Nanobody designs against a Roizmanbacteria methionine–tRNA ligase

The target was methionine–tRNA ligase from Candidatus Roizmanbacteria, possibly just one domain of it.

Target sequence: MDKNTIGFKDFEKLDLRIGEVKDATPVEGSRKLMMLTVDFGTYREPATILAGILEIYNKEDVVGKKFIFVANLEPKEMAGALSNGMMLAADVENEPFLLEVPQKLANGSQVC

Starting nanobody, numbered sequentially rather than by an antibody scheme: EVQLVESGGGLVQAGGSLRLSCVASGILLDKNQVAWYRQPPGNERDWVATIIGDLTFYADSVKGRFTVSRDNAKNTLYLQMNSLEPEDTATYYCWDVRNRIWGQGTLVTVSS

Predicted starting complex, target first:
């Protein structure tokens, strides 16, 4: 299904940031959700972000690594836990594949 | 109803130390993210420090001088402030990330 064309001003609404995963734990009662503690550097408070990656990835696959996050989503409750953002991942046949970014990128860097 | 009450502010000489407390009610600090912010006179509120689980995070301007900690039995968040500088003069607030609630604040004045 094709999505409609958007203007650049629509894209500018997204706050895309490099984040480093500092901790990752399964969400109790969920088969899919991992709770990520994400560090966005010293100018932005860290965030707890839920990602549906548990069936494929474990803590060691993500902790200490950097990814792209949407940092300005409305908080959303999932399986009794609160998510304050979204990890970007590739969706291939309904499975998430993580998109790790280089370690040299500073936490909290803007992505555009 | 969630309530955050800060205390421990006051007047202190540069180089001195002060410990702030934030007593929470209506939430459990070991299940919720509560952070320290500060508002210098005439300026916006700036993030200072956050504790999530056993991980601590600090703004660059306070790293190495401030220590955030939590006493779960007293449901109290602490901010130990050492090597205080006049630039640390501000009203200090607790912020409950989940409920989007501020405490009333406690004023810290650092004299030269």
């Amino acid at each position: 299904m094709d999505k409609n064309t958007i203007g650049f001003k629509d894209f500018e609404k997204l706050d895309l940031r490099i984040g480093e995963v500092k901790d990752a734990t399964p969400v109790e009662g969920s088969r899919k959700l991992m709770m990520l503690t994400v560090d966005f550097g010293t100018y932005r408070e860290p965030a707890t972000i839920l990602a549906g990656i548990l069936e494929i990835y474990n803590k060691e696959d993500v902790v200490g690594k950097k990814f792209i996050f949407v940092a300005n989503l409305e908080p959303k409750e999932m399986a009794g836990a609160l998510s304050n953002g979204m990890m970007l991942a590739a969706d291939v046949e309904n499975e998430p594949f993580l998109l790790e970014v280089p370690q040299k990128l500073a936490n909290g860097s803007q992505v555009c | 109803e969630v309530q955050l009450v800060e205390s421990g502010g006051g007047l202190v000489q540069a180089g001195g130390s002060l410990r702030l407390s934030c007593v929470a009610s209506g939430i459990l600090l070991d299940k919720n993210q509560v952070a320290w912010y500060r508002q210098p006179p005439g300026n916006e509120r700036d993030w200072v420090a956050t504790i999530i689980g056993d991980l601590t995070f600090y703004a660059d301007s306070v790293k190495g001088r401030f220590t955030v900690s939590r006493d779960n039995a007293k449901n109290t968040l602490y901010l130990q402030m050492n090597s205080l500088e006049p630039e640390d003069t501000a009203t200090y607030y607790c912020w409950d990330v989940r409920n989007r609630i501020w405490g009333q604040g406690t004023l810290v004045t650092v004299s030269s």

Every structure and every judgment of binding here came from prediction, not measurement.

With Val97→Arg and Arg98→Asn in CDR3, the first candidate was predicted to outperform the starting design. Val97 had only grazed the target's Glu45, whereas Arg97 formed a salt bridge with it, despite the like charge of the target's Arg44 nearby. Asn98 gave up the old arginine's salt bridge to the target's Glu77 and its packing on Leu82. Positive charge seemed better spent at 97, though the edits were not separated. This candidate became the parent.

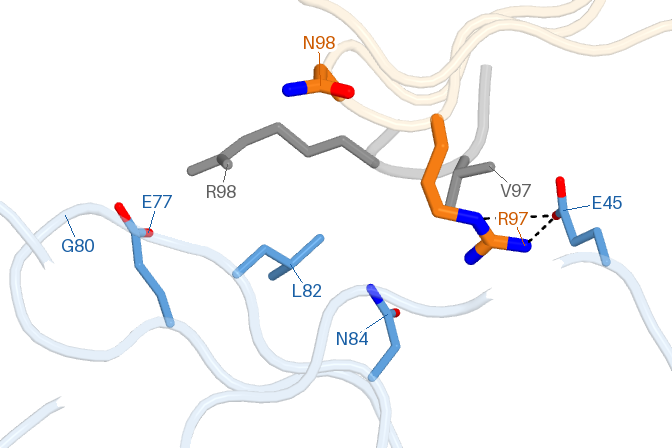
Val97→Arg and Arg98→Asn near the target's Glu45, Glu77 and Leu82, with old side chains gray, new ones orange and target residues blue. Dashes in these pictures mark polar contacts in a single prediction; the text goes by what most predictions agree on, which may be fewer bonds.

Leu29→Val in CDR1 with Thr50→Val in CDR2 likely disfavored complex formation, and the parent stayed. Position 29 had no steady contact either way. Val50 still packed on the target's Pro46 but, lacking a hydroxyl, lost the hydrogen bond to Glu45. The binder's Leu55 and Phe57 also lost contact with the target's Lys22 and Asp39, respectively.

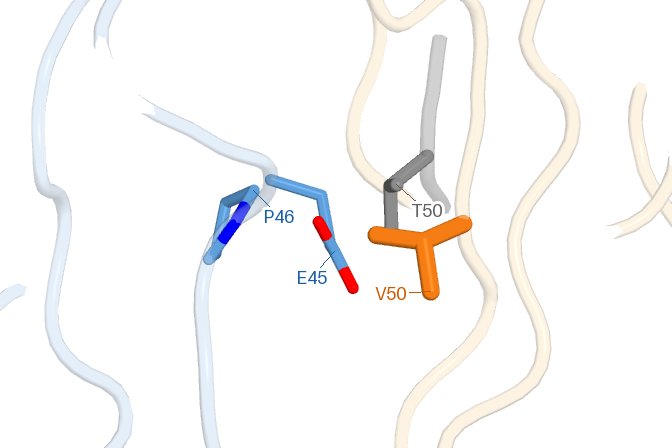
Thr50→Val beside the target's Glu45 and Pro46.

Following Asp30→Ser in CDR1 and Leu55→Tyr in CDR2, the target was predicted to be bound about as well as by the parent, which was retained. Position 30 stayed off the interface. Tyr55 kept the leucine's packing on the target's Lys22 and exchanged Thr37 for Asp23, apparently an even trade.

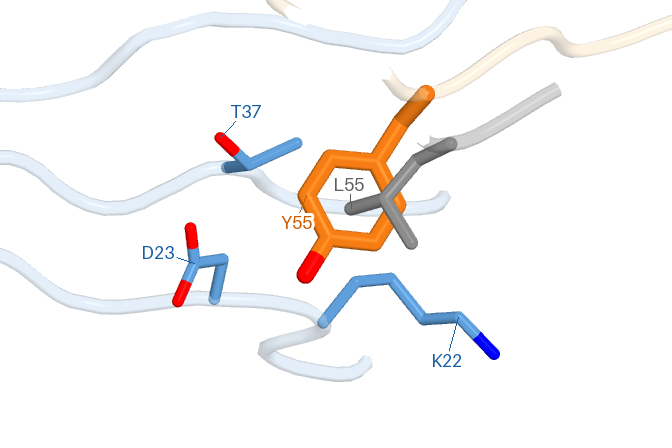
Leu55→Tyr with the target's Lys22, Asp23 and Thr37.

For Val34→Leu in CDR1 with Thr56→Ile in CDR2, the computed verdict was an impaired binder, and the pair was dropped. Neither position touched the target steadily before or after, so the contacts did not explain the decline.

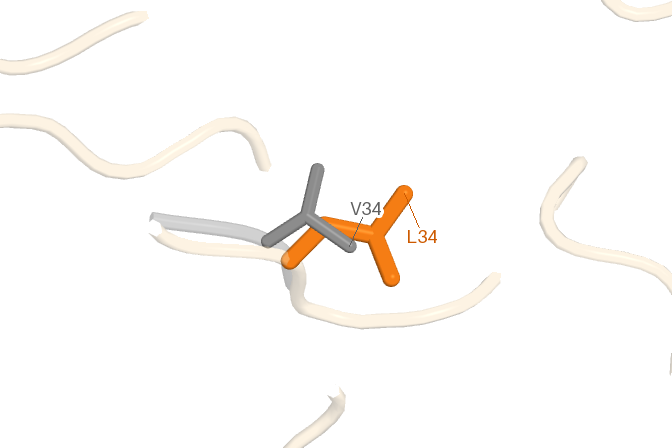
Val34→Leu, with no target residue close enough to draw.

Within CDR2, Thr50→Gly and Phe57→Leu sharply decreased predicted affinity and were discarded. No reliable binding arrangement emerged. In the parent, both residues packed on the target's Pro46, and the Phe57 ring also spanned Lys22, Thr37 and Asp39. Shrinking both probably removed too much of the surface cradling that proline.

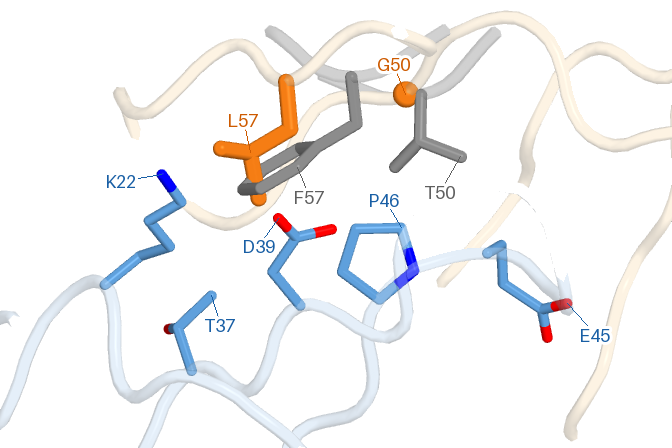
Phe57→Leu and Thr50→Gly with the target's Lys22, Thr37, Asp39, Glu45 and Pro46.

Next came Thr50→Val with Trp95→Tyr in CDR3, which helped modelled binding and became the parent. Val50 again kept only its packing on the target's Pro46, and Tyr95 lost the tryptophan's faint touch on Glu45. The gains lay elsewhere: Arg97 took over from the binder's Gln33 in hydrogen bonding to the Pro46 backbone, Asn98 bonded to the target's Glu77, and Ile52 packed on its Thr37. Val50 had now appeared in opposite outcomes, so its accompanying edit evidently mattered.

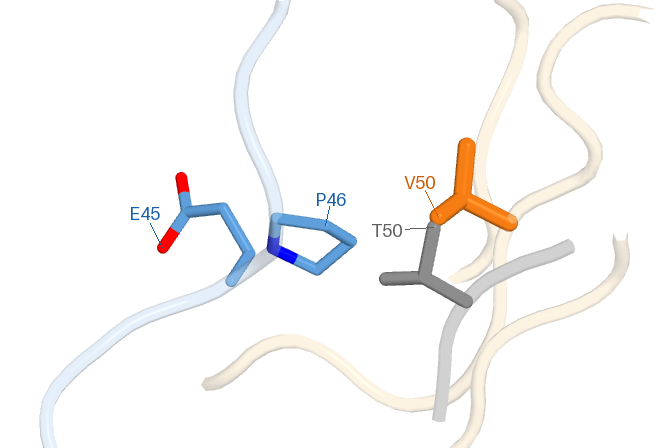
Thr50→Val next to the target's Glu45 and Pro46.

Against a candidate carrying Phe57→Ser and Arg97→Phe, the parent was predicted to be by far the better binder, and it stayed. The candidate could not be placed confidently. Serine offered little to replace the ring's packing, and phenylalanine could neither donate a side-chain hydrogen bond to the target's Pro46 backbone nor complement Glu45.

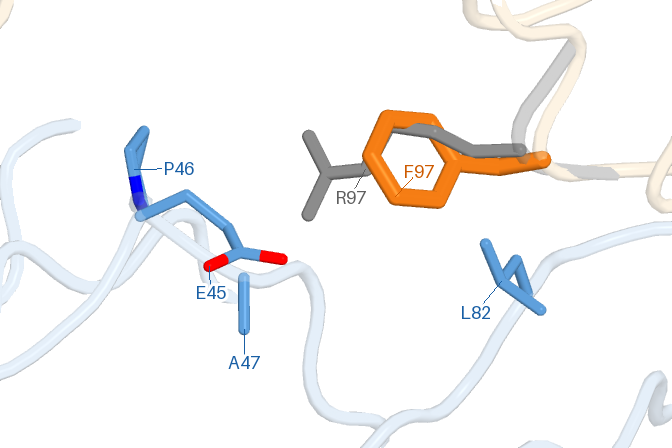
Arg97→Phe laid onto the parent's pose, near the target's Glu45, Pro46 and Leu82.

Arg97→Val with Asn98→Arg likely disfavored complex formation strongly and was rejected. Reversing the first edits removed the residues that hydrogen bonded to the target's Pro46 and Glu77, and left no dependable pose. The starting design had docked with this same pair, suggesting that the binder relied more on Arg97 once it carried Val50 and Tyr95.

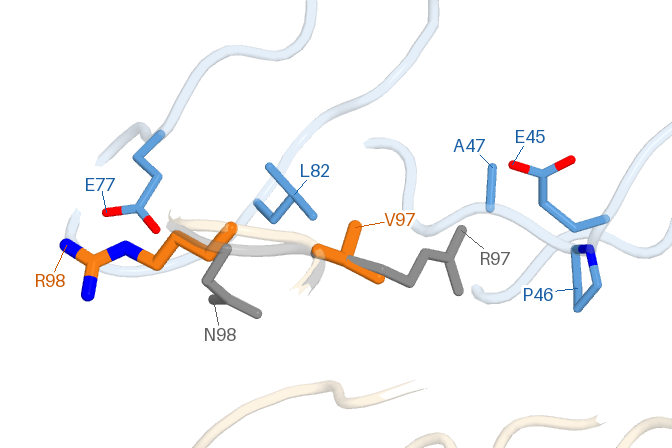
Arg97→Val and Asn98→Arg laid onto the parent's pose, with the target's Glu45, Pro46 and Glu77.

After Leu55→Ser, Phe57→Asn, Arg97→Leu and Arg100→Asn, expected binding was far worse than the parent's, and nothing was kept. No pose was trustworthy. Small polar residues replaced the CDR2 side chains covering the target's Lys22, Thr37 and Pro46, while CDR3 lost its hydrogen bond donor at 97. Arg100, also in CDR3, had merely brushed the target's Pro75.

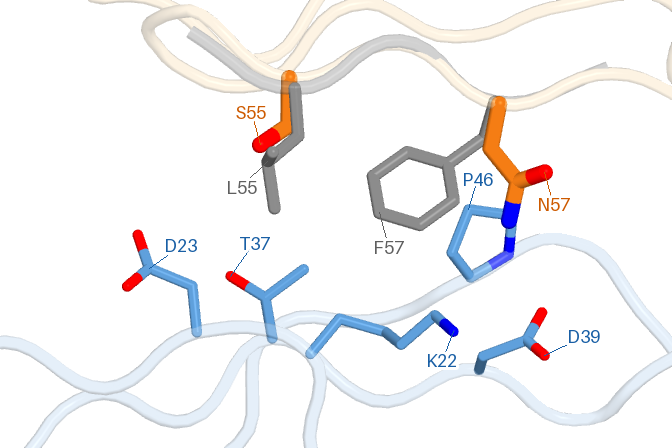
Phe57→Asn and Leu55→Ser laid onto the parent's pose, with the target's Lys22, Thr37 and Pro46.

The candidate with Leu55→Gly, Phe57→Tyr, Arg97→Ser and Asn98→Asp was computed to be a severely impaired binder and was set aside. Its placement was uncertain. Tyrosine preserved a ring, but glycine had no side chain to lay on the target's Lys22, serine lacked arginine's reach, and Asp98 could have repelled the target's Glu77.

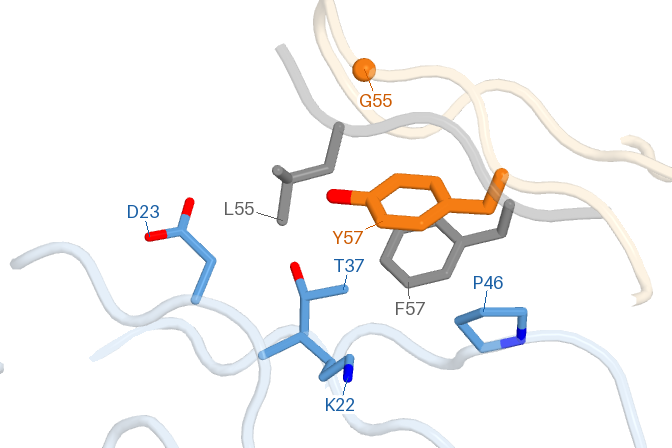
Phe57→Tyr and Leu55→Gly with the target's Lys22, Thr37 and Pro46.

Within CDR3, Asn98→Phe and Arg100→Ser decreased predicted affinity, leaving the parent in place. Phe98 packed on the target's Glu77 and Leu82 instead of hydrogen bonding to Glu77, and Ser100 lost the light touch on Pro75. Arg97 regained its salt bridge to the target's Glu45, but this did not compensate. A nonpolar ring may have been a poor neighbor for a carboxylate.

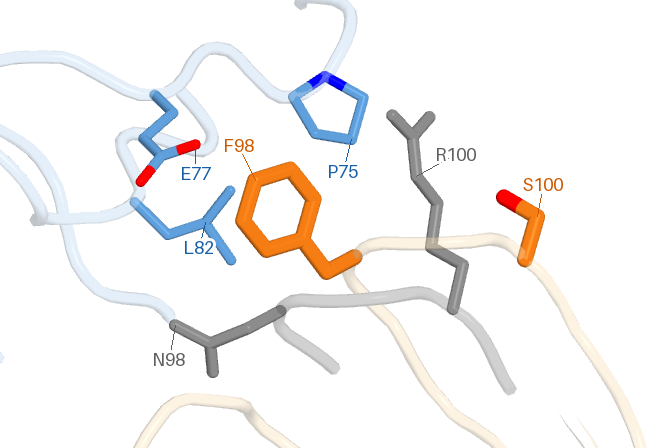
Asn98→Phe and Arg100→Ser with the target's Pro75, Glu77 and Leu82.

Val50→Thr, Phe57→Tyr and Arg97→Tyr together hurt modelled binding badly and were dropped. No convincing complex formed. The first two edits added hydroxyls beside the target's Pro46, but Thr50 had been accommodated earlier, and losing the long, charged Arg97 was the likeliest cause.

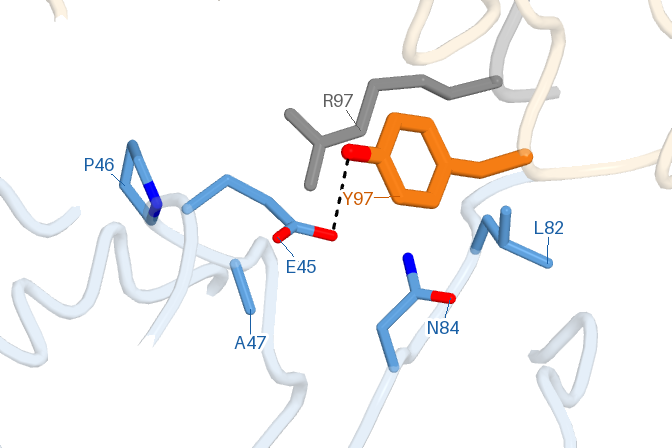
Arg97→Tyr near the target's Glu45, Pro46 and Leu82.

With Leu55→Glu and Phe57→Trp, the parent remained the better predicted binder. Glu55 stopped packing on the target's Lys22 and put negative charge near Asp23. Trp57 kept the phenylalanine's partners, but the binder's Val50 and Ile52 came off the target's Pro46 and Thr37, respectively. Repulsion, crowding by the larger ring, or both could have been responsible.

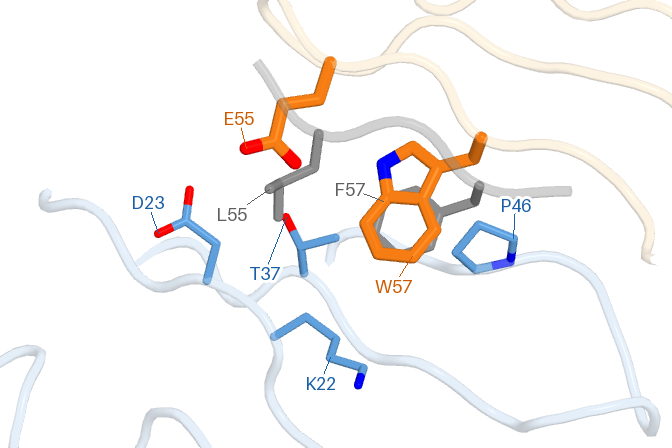
Phe57→Trp and Leu55→Glu with the target's Lys22, Asp23, Thr37 and Pro46.

Leu55→Ser, Phe57→Ile, Arg97→Asn and Arg100→Met likely weakened the complex greatly and were not kept. The candidate found no reliable pose. It had lost the leucine on the target's Lys22, the flat ring on Pro46 and the arginine bonded to that proline's backbone, so little could be learned about Met100.

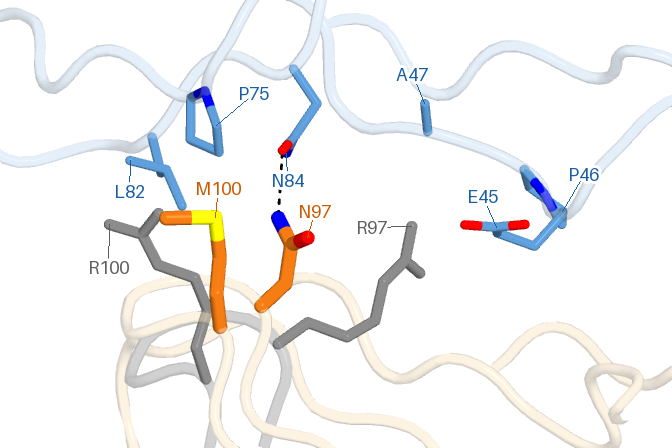
Arg97→Asn and Arg100→Met with the target's Glu45, Pro46, Pro75 and Leu82.

Following Asp54→Glu in CDR2 and Arg97→Ala, the target was predicted to be bound far worse, and the parent stayed. Position 54 made no steady contact in either form. Ala97 only skimmed the target's Arg44, Glu45 and Asn84, and the binder shifted. Its Gln33 recovered the bond to the target's Pro46 backbone, but Leu55 and Asn98 lost their contacts. With Phe57 untouched, this pointed to Arg97 as an anchor for the pose.

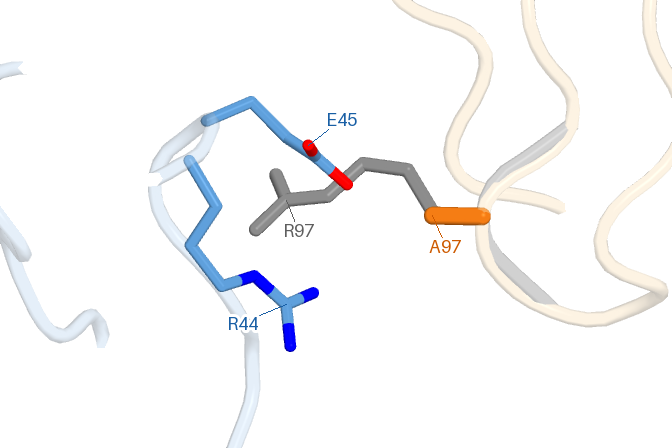
Arg97→Ala near the target's Arg44 and Glu45, with the parent laid onto the new pose.

The computed verdict on Leu28→Ile in CDR1 with Asn98→Ser was a weaker binder, which was not adopted. Position 28 stayed clear of the target. Ser98 just reached the target's Leu82 and was probably too short to keep the asparagine's hydrogen bond to Glu77.

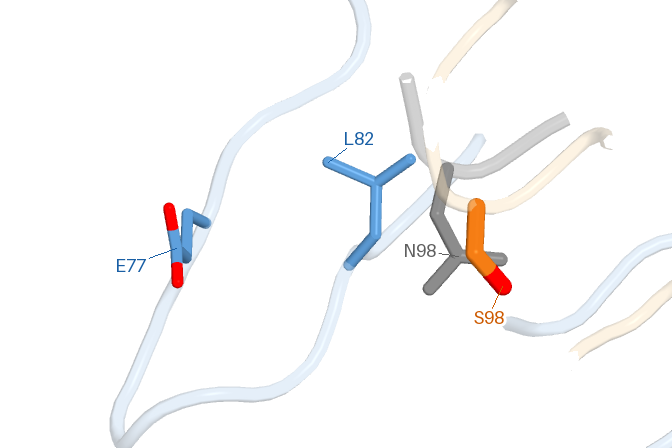
Asn98→Ser with the target's Glu77 and Leu82.

Within CDR2, Ile52→Leu and Phe57→Asn lowered predicted affinity and were dropped. Leu52 kept the target's Thr48 and reached Leu82 but left Thr37 and Pro46, which Asn57 only grazed. The pose shifted, costing Leu55 its packing and Arg97 its backbone bond. New hydrogen bonds from the binder's Gln33 to the target's Glu45 and Pro46 apparently could not replace that support.

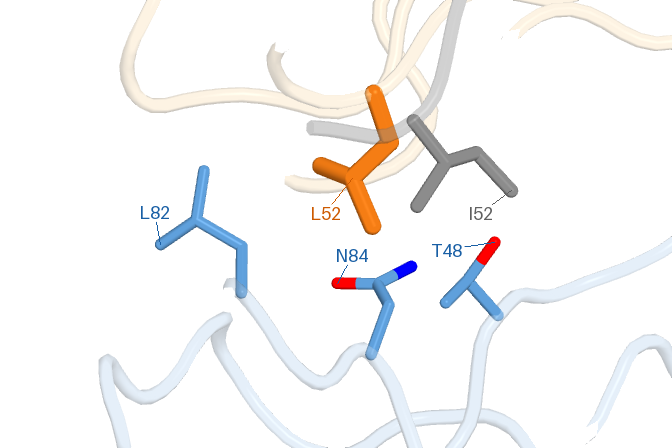
Ile52→Leu near the target's Thr48 and Leu82, with the parent laid onto the new pose.

Val34→Leu, Thr56→Leu and Arg100→Met helped modelled binding and were carried forward. Positions 34 and 56 still made no steady contact. Where arginine had brushed the target's Pro75, methionine packed on both Pro75 and Leu82, a plausible fit of a flexible hydrophobic chain to a nonpolar patch. Leu55 also regained the target's Thr37, and Arg97 was no longer close to Arg44. Asn98 lost its bond to the target's Glu77, which was therefore dispensable in this setting.

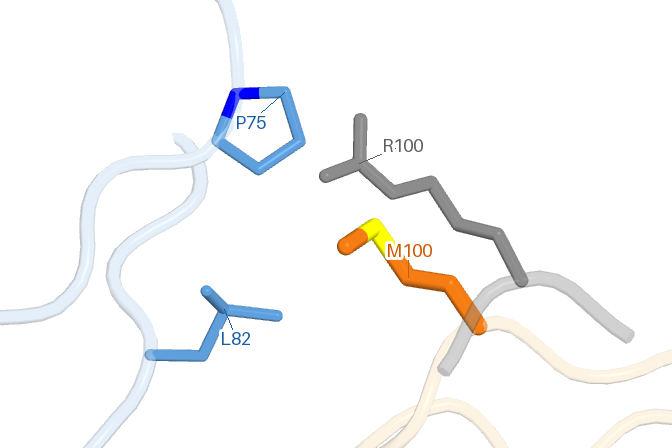
Arg100→Met with the target's Pro75 and Leu82.

With Leu29→Val, Asp30→Ser, Tyr95→Lys and Met100→Ile, the candidate was predicted to outperform the parent and replaced it. Only position 100 touched the target steadily, with isoleucine keeping Leu82 and releasing Pro75. Elsewhere, Arg97 regained its salt bridge to the target's Glu45, the framework's Tyr37 packed on that glutamate, and Ile52 packed on the target's Thr48. The added positive charge may have suited this acidic neighborhood, but no single edit could be credited.

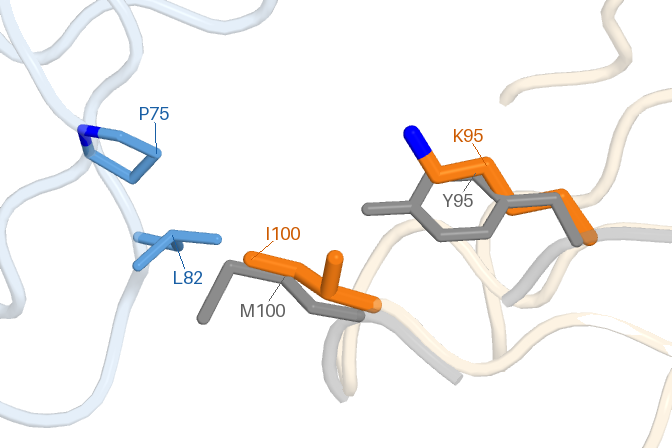
Met100→Ile and Tyr95→Lys with the target's Pro75 and Leu82.

That candidate was the best overall, with a confidently modelled interface and far better predicted binding than the start.

Final sequence: EVQLVESGGGLVQAGGSLRLSCVASGILVSKNQLAWYRQPPGNERDWVAVIIGDLLFYADSVKGRFTVSRDNAKNTLYLQMNSLEPEDTATYYCKDRNNIIWGQGTLVTVSS

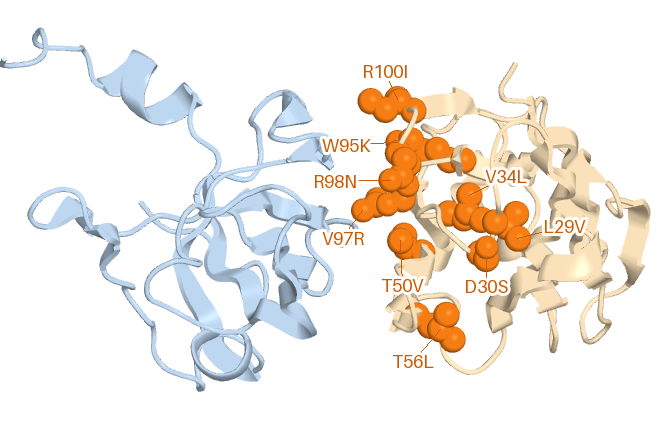
The final complex, with the target pale blue, the binder pale orange and side chains differing from the start as orange spheres.

The predictions favored a binder built around the target's loop at Arg44, Glu45 and Pro46. They favored arginine at binder position 97, long enough to pair with Glu45 and hydrogen bond to the Pro46 backbone. Framework Tyr37 added a hydrogen bond to that glutamate, framework Trp47 packed along the loop, and Val50 rested on the proline. Phenylalanine was preferred at 57, bridging the proline and the target's Lys22, Thr37 and Asp39, with hydrophobic Ile52 and Leu55 covering the adjacent strands. At the edges, the binder's Gln33 hydrogen bonded to the target's Thr48, Asp60 packed on its Thr42, and methionine or isoleucine at 100 suited its Leu82.

The predictions disfavored every candidate that replaced Arg97 or Phe57, although neither was ever edited alone. They also argued against tiny or acidic residues at binder position 55, near the target's Lys22 and Asp23, and favored leaving asparagine at 98. Edits away from the interface appeared in both gains and losses, so they supported no general rule.